Designing a nanobody against a dinitrogenase cofactor biosynthesis protein

The target is a Paenibacillus protein containing a dinitrogenase iron-molybdenum cofactor biosynthesis domain.

Target sequence: MKVAVGSSDGFNVNQHFGRSDRFLIYEVDDEGFYSQTGIREIGNPASSQGHEQSRLEAVAEALADCSYVLVSQIGHGATAVLHNVGITALAVEAPIEKALNRLISFLHSGRGAILQ

Starting nanobody: QVQLVETGGGLVQTGGSLRLSCKASGRTFRIILMGWFRQAPGKERDFVAKIDLVFGSTTYADSVKGRFTISRDNASNMVYLLMNNLKPEDTAVYYCAAANFASNGEIREEDVDYWGQGTQVTVSS

A model of the two together, with the target as the first chain:
């Protein structure tokens, strides 16, 4: 599965969803090992003035292959839109490694998908 | 699909304490957040507290901060609300709530995916 991470420094989950123009992409295998496999950039919002909905749809499309998005802050409107397209957004401020390990542990406990 | 069952409500005097419990059962694997709302007679259902089931982060309504504590036991699919220093204005039906997503801050009623049937808490003066 893929996890998108809002990070400005490559080490911490520290970006607000509404201000993120790029996301680090992590792949997590069936055994719970993870690695960064890329960066996903959101296009320039030149035509997005006053159009938070169309910007949010662009982000959702750019992250459509991700199961989770980790950011430091996200509003309930954005979270609901992502949920409707199968992306679970979670708010956390922590080192990326700690946040990913906690997410993987939660999924391993059977609270999330057990196998992909 | 998902059932939420609250227990622990009752009658208590001002300054007293109660602990509410909520058990989630059924297809619970997508639940990311659990929390509590309350509804006093003639009022809308108001947010009380929530807990993120992945990271354990909590949020409280200002009216209960410092008096109420939400906690979780993921292994048993239980969430608890410890209510201390209860006041007459805390009198309400308390509803367990669960959602398939989480955000910062309070949850709105329309963002809740599953509701319990409620348990009455009455605080006498």
């Amino acid at each position: 599965m893929k996890v998108a991470v809002g990070s400005s420094d490559g080490f911490n989950v520290n970006q607000h969803f509404g201000r993120s123009d790029r996301f680090l992409i992590y792949e997590v295998d069936d055994e719970g090992f993870y690695s960064q496999t890329g960066i996903r950039e959101i296009g320039n919002p030149a035509s997005s003035q006053g159009h938070e909905q169309s910007r949010l749809e662009a982000v959702a499309e750019a992250l459509a292959d991700c199961s989770y998005v980790l950011v430091s802050q996200i509003g309930h409107g954005a979270t609901a839109v992502l949920h409707n397209v199968g992306i679970t957004a979670l708010a956390v401020e922590a080192p990326i490694e700690k946040a990913l390990n906690r997410l993987i542990s939660f999924l391993h406990s059977g609270r999330g998908a057990i196998l992909q | 699909q998902v059932q939420l069952v609250e227990t622990g409500g009752g009658l208590v005097q001002t300054g007293g304490s109660l602990r509410l419990s909520c058990k989630a059962s059924g297809r619970t694997f997508r639940i990311i957040l659990m929390g509590w709302f309350r509804q006093a007679p003639g009022k809308e259902r108001d947010f009380v507290a929530k807990i993120d089931l992945v990271f354990g982060s909590t949020t409280y309504a200002d009216s209960v901060k410092g008096r109420f504590t939400i906690s979780r036991d993921n292994a048993s699919n239980m969430v608890y609300l410890l209510m201390n220093n209860l006041k007459p204005e805390d009198t309400a039906v308390y509803y367990c709530a669960a959602a398939n997503f989480a955000s910062n801050g309070e949850i709105r009623e329309e963002d809740v995916d599953y509701w319990g049937q409620g348990t009455q808490v009455t605080v006498s003066s």

Both chains are numbered sequentially, without an antibody numbering scheme. On the target, one side of the site is a largely hydrophobic surface where the strand bearing L90 and V92 meets the helix bearing A99, R102, L103 and F106, followed by a loop around R111. The other side comprises the Q73 to G75 loop and the helix bearing H76, T79 and H83. The nanobody's CDR1 and CDR2 face the first side, and CDR3 the second. All structures and binding effects here are computed, and none has been tested experimentally.

The first mutant, L53F in CDR2 with F101L in CDR3, is predicted to diminish binding. Binder L53 only grazes target F106 and R111, while F101 rests against target T79, A80 and H83. Leucine may fit that helix less well than the flat ring, but the mutant has no reliable pose to check.

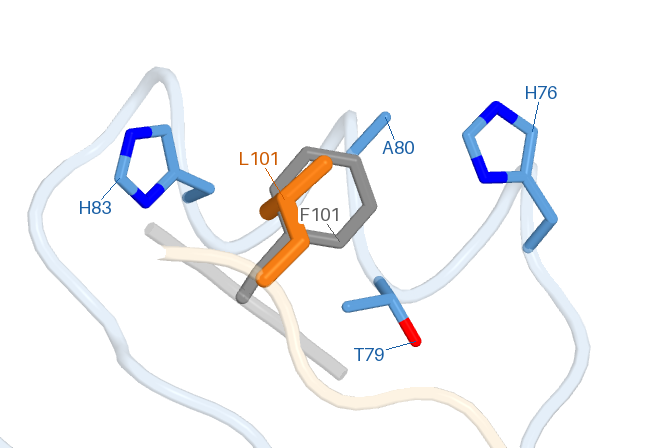
F101L beside target H76, T79, A80 and H83, with the old side chain gray, the new one orange and target residues blue. Only one of the repeated predictions is pictured each time, with dashes for its possible hydrogen bonds; the text follows the consensus of the predictions, so the two can differ.

Combining V54T in CDR2 with S103P in CDR3 sharply diminishes predicted binding, leaving the docking uncertain. Binder V54 nestles among target L90, L103 and F106, an oily setting for threonine's hydroxyl. Proline, meanwhile, constrains the backbone where S103 meets target H76. Either could be costly.

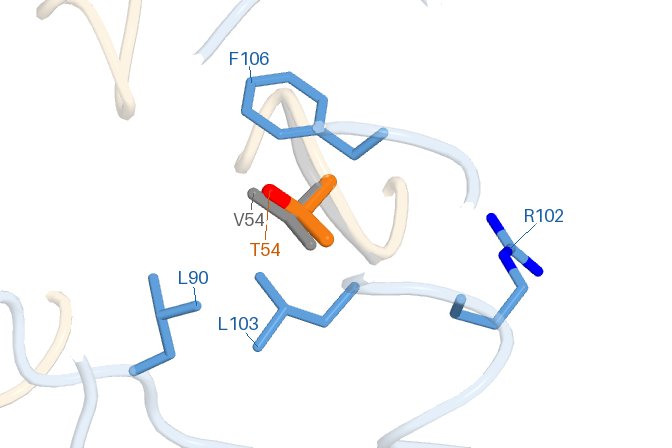
V54T overlaid on the earlier design's pose, near target L90, R102, L103 and F106.

V54F with F101L is expected to diminish binding. No dependable pose emerges, but phenylalanine may be too large for valine's place against target L90, L103 and F106. F101L recurs from the first mutant and could also be responsible.

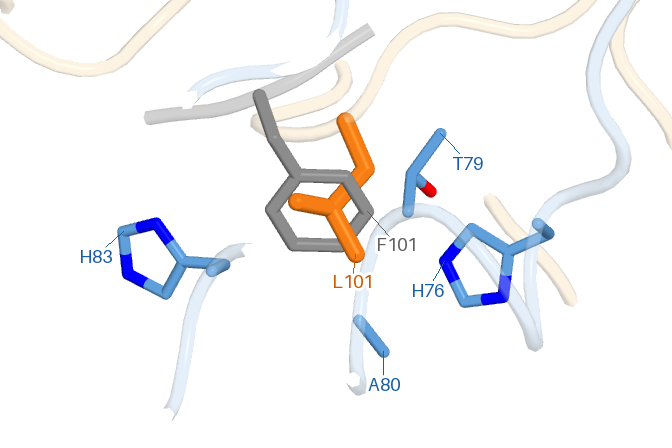
F101L with target H76, T79, A80 and H83.

Pairing F55V in CDR2 with F101N greatly diminishes predicted binding, and the complex cannot be modeled with confidence. Binder F55 spans target L90, V92, A99 and R102, a reach valine probably lacks. Asparagine also removes the ring lying along the target's T79 helix.

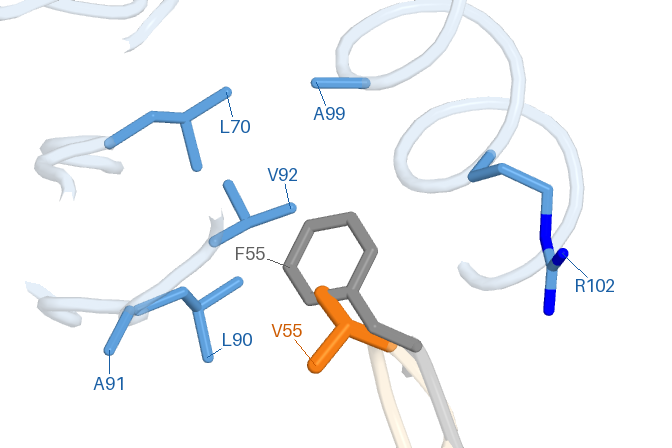
F55V placed on the earlier design's pose, with target L70, L90, A91, V92, A99 and R102.

L53Q with F55V is also predicted to diminish binding severely, with no settled pose. Glutamine adds polarity at a position only brushing target F106 and R111, so the ring lost from 55 seems the likelier cause.

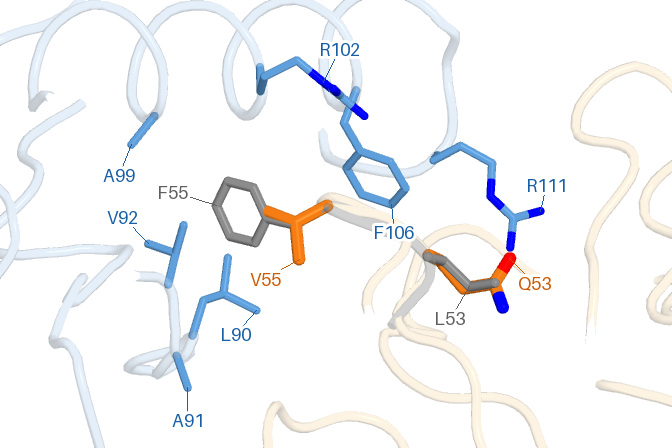
F55V and L53Q superimposed on the earlier design's pose, with target L90, A91, V92, A99, R102, F106 and R111.

A large drop in predicted binding follows F55V with N100L in CDR3. Binder N100 lies against target H83, but leucine's placement there is unresolved. F55V has now fared badly with three different partners, suggesting that the hollow by target L90 and V92 needs more bulk.

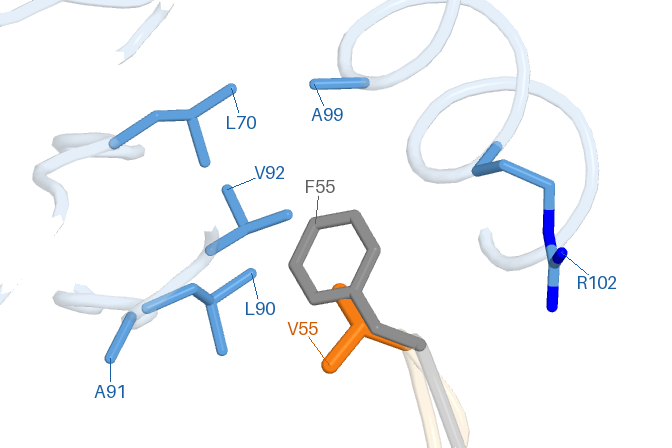
F55V on the earlier design's pose, among target L70, L90, A91, V92, A99 and R102.

N100G with A102E, both in CDR3, leaves predicted binding essentially unchanged. Glycine nearly loses touch with target H83, while position 102, formerly just skimming target T79 and A89, gains a hydrogen bond to T79 involving backbone. Binder F29 trades its backbone bond with target G112 for contact with A113, and L53 settles against target F106. Gains and losses may cancel, and the starting nanobody remains the best design so far.

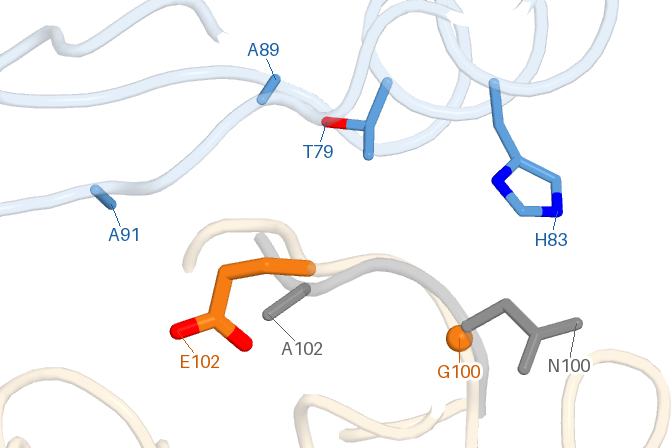
A102E and N100G with target T79, H83, A89 and A91.

N100K with D111E, both in CDR3, is predicted to boost binding. Lysine keeps the contact with target H83. Glutamate, one methylene longer than aspartate, retains contact with target H76 and adds a hydrogen bond to it, while binder R108 loses its own. The extra reach plausibly helps, though neither substitution is tried alone. This becomes the best design so far.

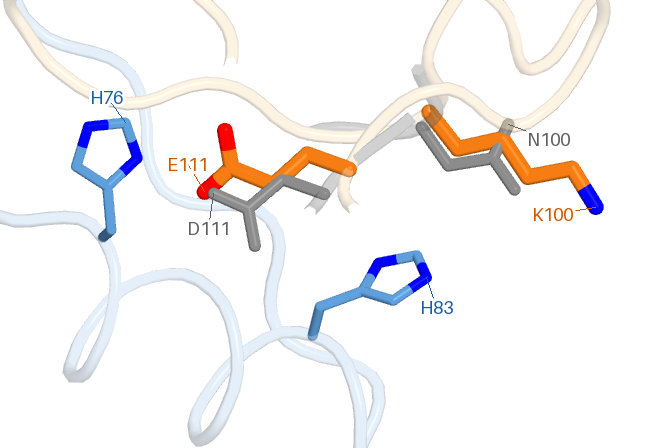
D111E and N100K with target H76 and H83.

On that background, F55L with F101L diminishes predicted binding drastically and gives no trustworthy pose. Leucine preserves hydrophobicity at both positions, so shape may matter: it need not reproduce the broad face F55 presents to target L90, V92, A99 and R102.

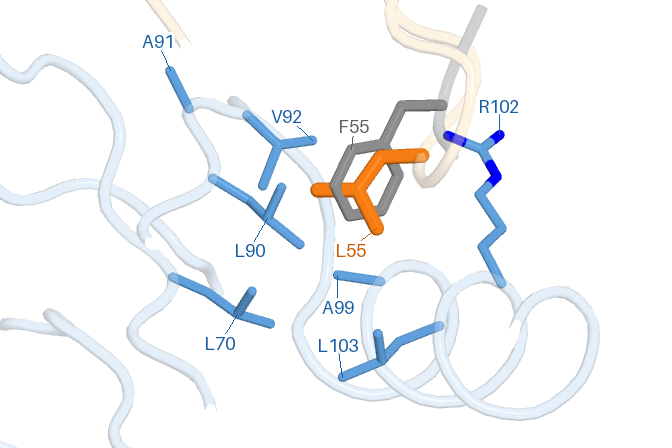
F55L amid target L70, L90, A91, V92, A99, R102 and L103.

F29L in CDR1 with F55T is expected to diminish binding heavily, and its orientation is unclear. Here binder F29 touches target I114 and shares a backbone hydrogen bond with G112, which leucine could in principle keep. Small, polar threonine in the hydrophobic hollow is the stronger suspect.

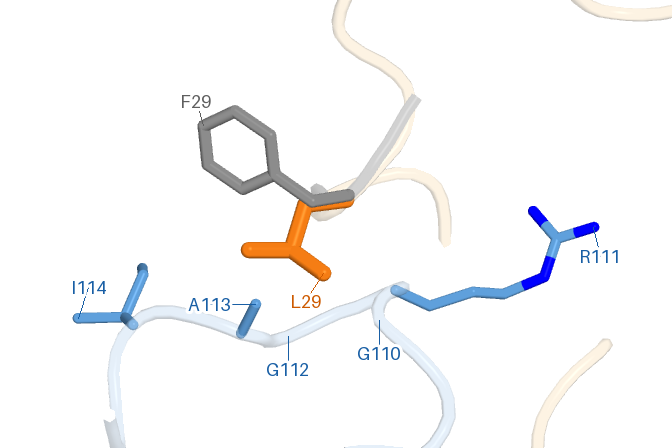
F29L laid onto the earlier design's pose, beside target G110, R111, G112, A113 and I114.

The CDR3 pair G105L and I107L boosts predicted binding. Neither original residue has a persistent target contact. L105 now leans against target H76, L107 still makes no steady contact, and binder N104 gains contact with target A91. Covering more of the histidine is an attractive explanation, though L107 could help shape the loop. Both substitutions join the best design so far.

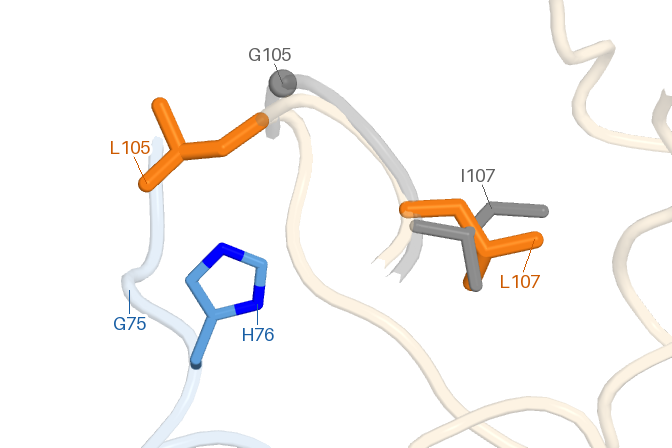
G105L and I107L with target G75 and H76.

F101S with N104S, again in CDR3, is predicted to boost binding. S101 keeps contact with target H83 but gives up T79 and A80. S104 loses target Q73 and A91 yet preserves the hydrogen bonds to the I74 backbone. These reduced contacts do not explain the gain; perhaps smaller residues let the loop settle more comfortably. Evidently 101 needs no ring in this setting, and both serines are carried forward.

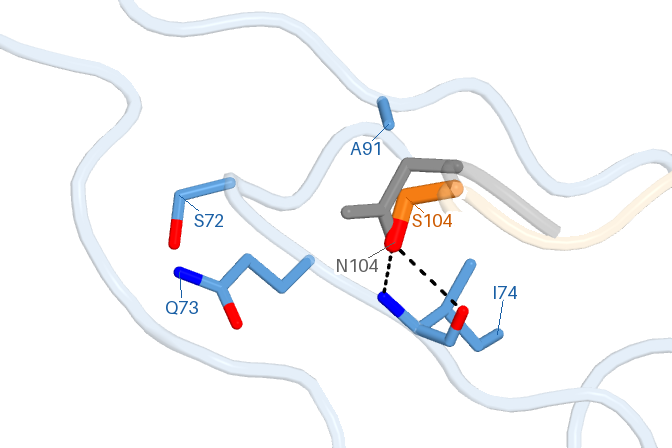
N104S with target S72, Q73, I74 and A91.

In CDR1, F29E with I31M makes little difference to predicted binding and is not kept. Position 29 loses its backbone bond to target G112 and merely skims A113. M31 grazes target F106, whereas isoleucine also brushed R111. Binder R30 gains contact with target F106 and L107, perhaps compensating, while framework N77 loses its hydrogen bond to target R111.

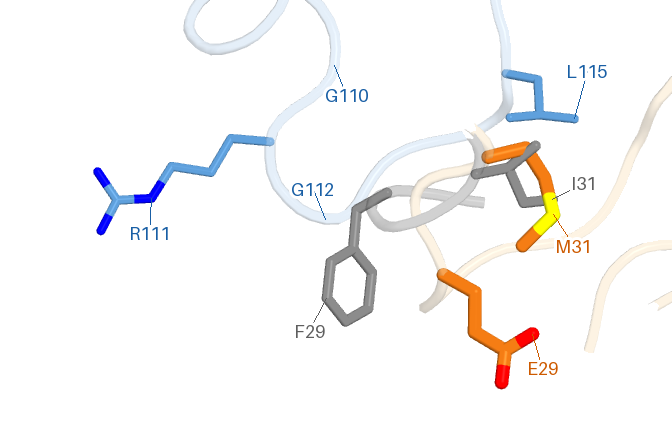
F29E and I31M with target G110, R111, G112 and L115.

F55N with R108T in CDR3 strongly diminishes predicted binding, yielding no credible pose. Asparagine is a poor chemical match for target L90 and V92. Threonine is probably too short to replace R108, which in the best design so far lies against target H76 and again hydrogen-bonds to it.

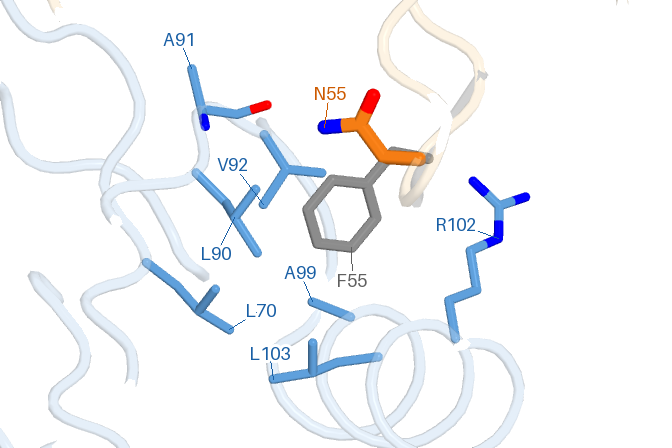
F55N overlaid on the earlier design's pose, with target L70, L90, A91, V92, A99, R102 and L103.

V54I with F55W is predicted to diminish binding greatly. Yet I54 retains target L90, L103 and F106, W55 keeps phenylalanine's partners and adds L70, and binder S104 gains target Q73. The contacts offer no explanation, although enlarging adjacent side chains together may strain the fit.

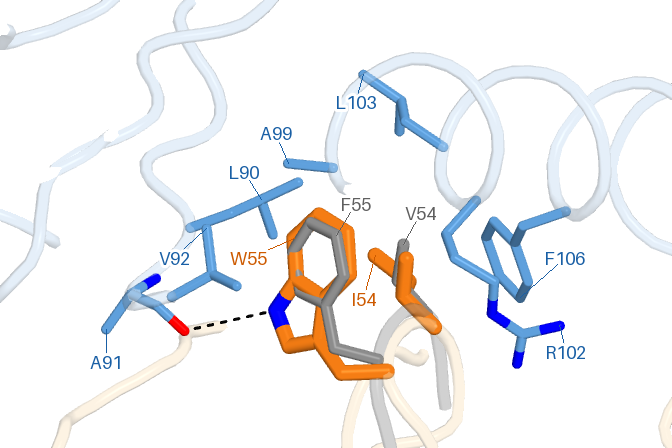
F55W and V54I with target L90, A91, V92, A99, R102, L103 and F106.

With F55Y and R108K, predicted binding holds about steady. Tyrosine preserves the ring's contacts and adds a hydrogen bond to the backbone of target A99. Lysine stays against target H76 but loses arginine's hydrogen bond. One change may offset the other, and neither is kept.

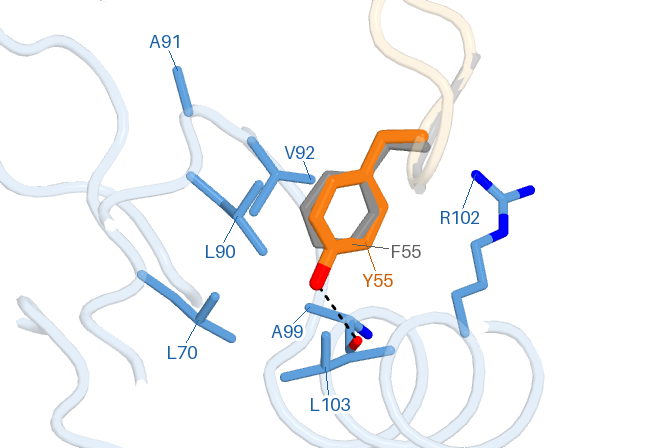
F55Y with target L70, L90, A91, V92, A99, R102 and L103.

The best design overall carries N100K, F101S, N104S, G105L, I107L and D111E, all in CDR3. Its interface is modeled with confidence, and its predicted binding is far better than the starting nanobody's.

Final nanobody: QVQLVETGGGLVQTGGSLRLSCKASGRTFRIILMGWFRQAPGKERDFVAKIDLVFGSTTYADSVKGRFTISRDNASNMVYLLMNNLKPEDTAVYYCAAAKSASSLELREEEVDYWGQGTQVTVSS

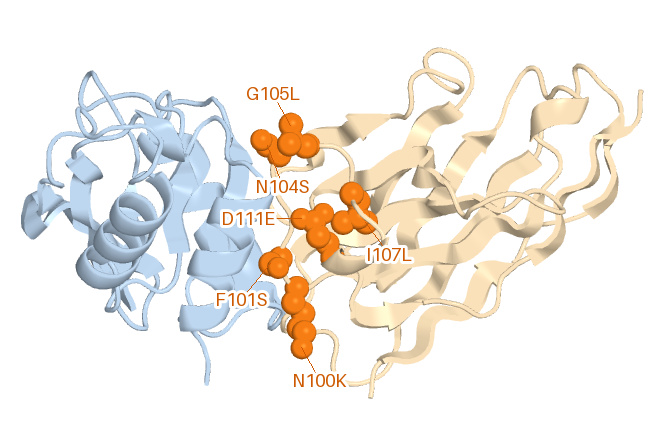
The whole final complex, with the target pale blue, the binder pale orange and side chains that differ from the start as orange spheres.

For this target, the predictions favor a closely fitted hydrophobic pair in CDR2: valine at 54 against target L90, L103 and F106, and phenylalanine or possibly tyrosine at 55 against target L90, V92, A99 and R102. They argue against smaller residues at 55, polar or bulky replacements at 54, and enlarging both together, though every substitution was tried with a partner.

In CDR3, they favor surrounding target H76 with a hydrophobic leucine at 105 and hydrogen-bonding side chains, serine at 103, arginine at 108 and glutamate at 111. Proline at 103 and threonine at 108 appear only in poorly ranked mutants. Small serines suit 101, beside target H83, and 104, which bonds to the target I74 backbone, whereas leucine and asparagine at 101 find no support. CDR1 and framework N74 and N77 hold the target's R111 loop with hydrogen bonds, many involving backbone, and the side chains at binder 29 and 31 appear more forgiving.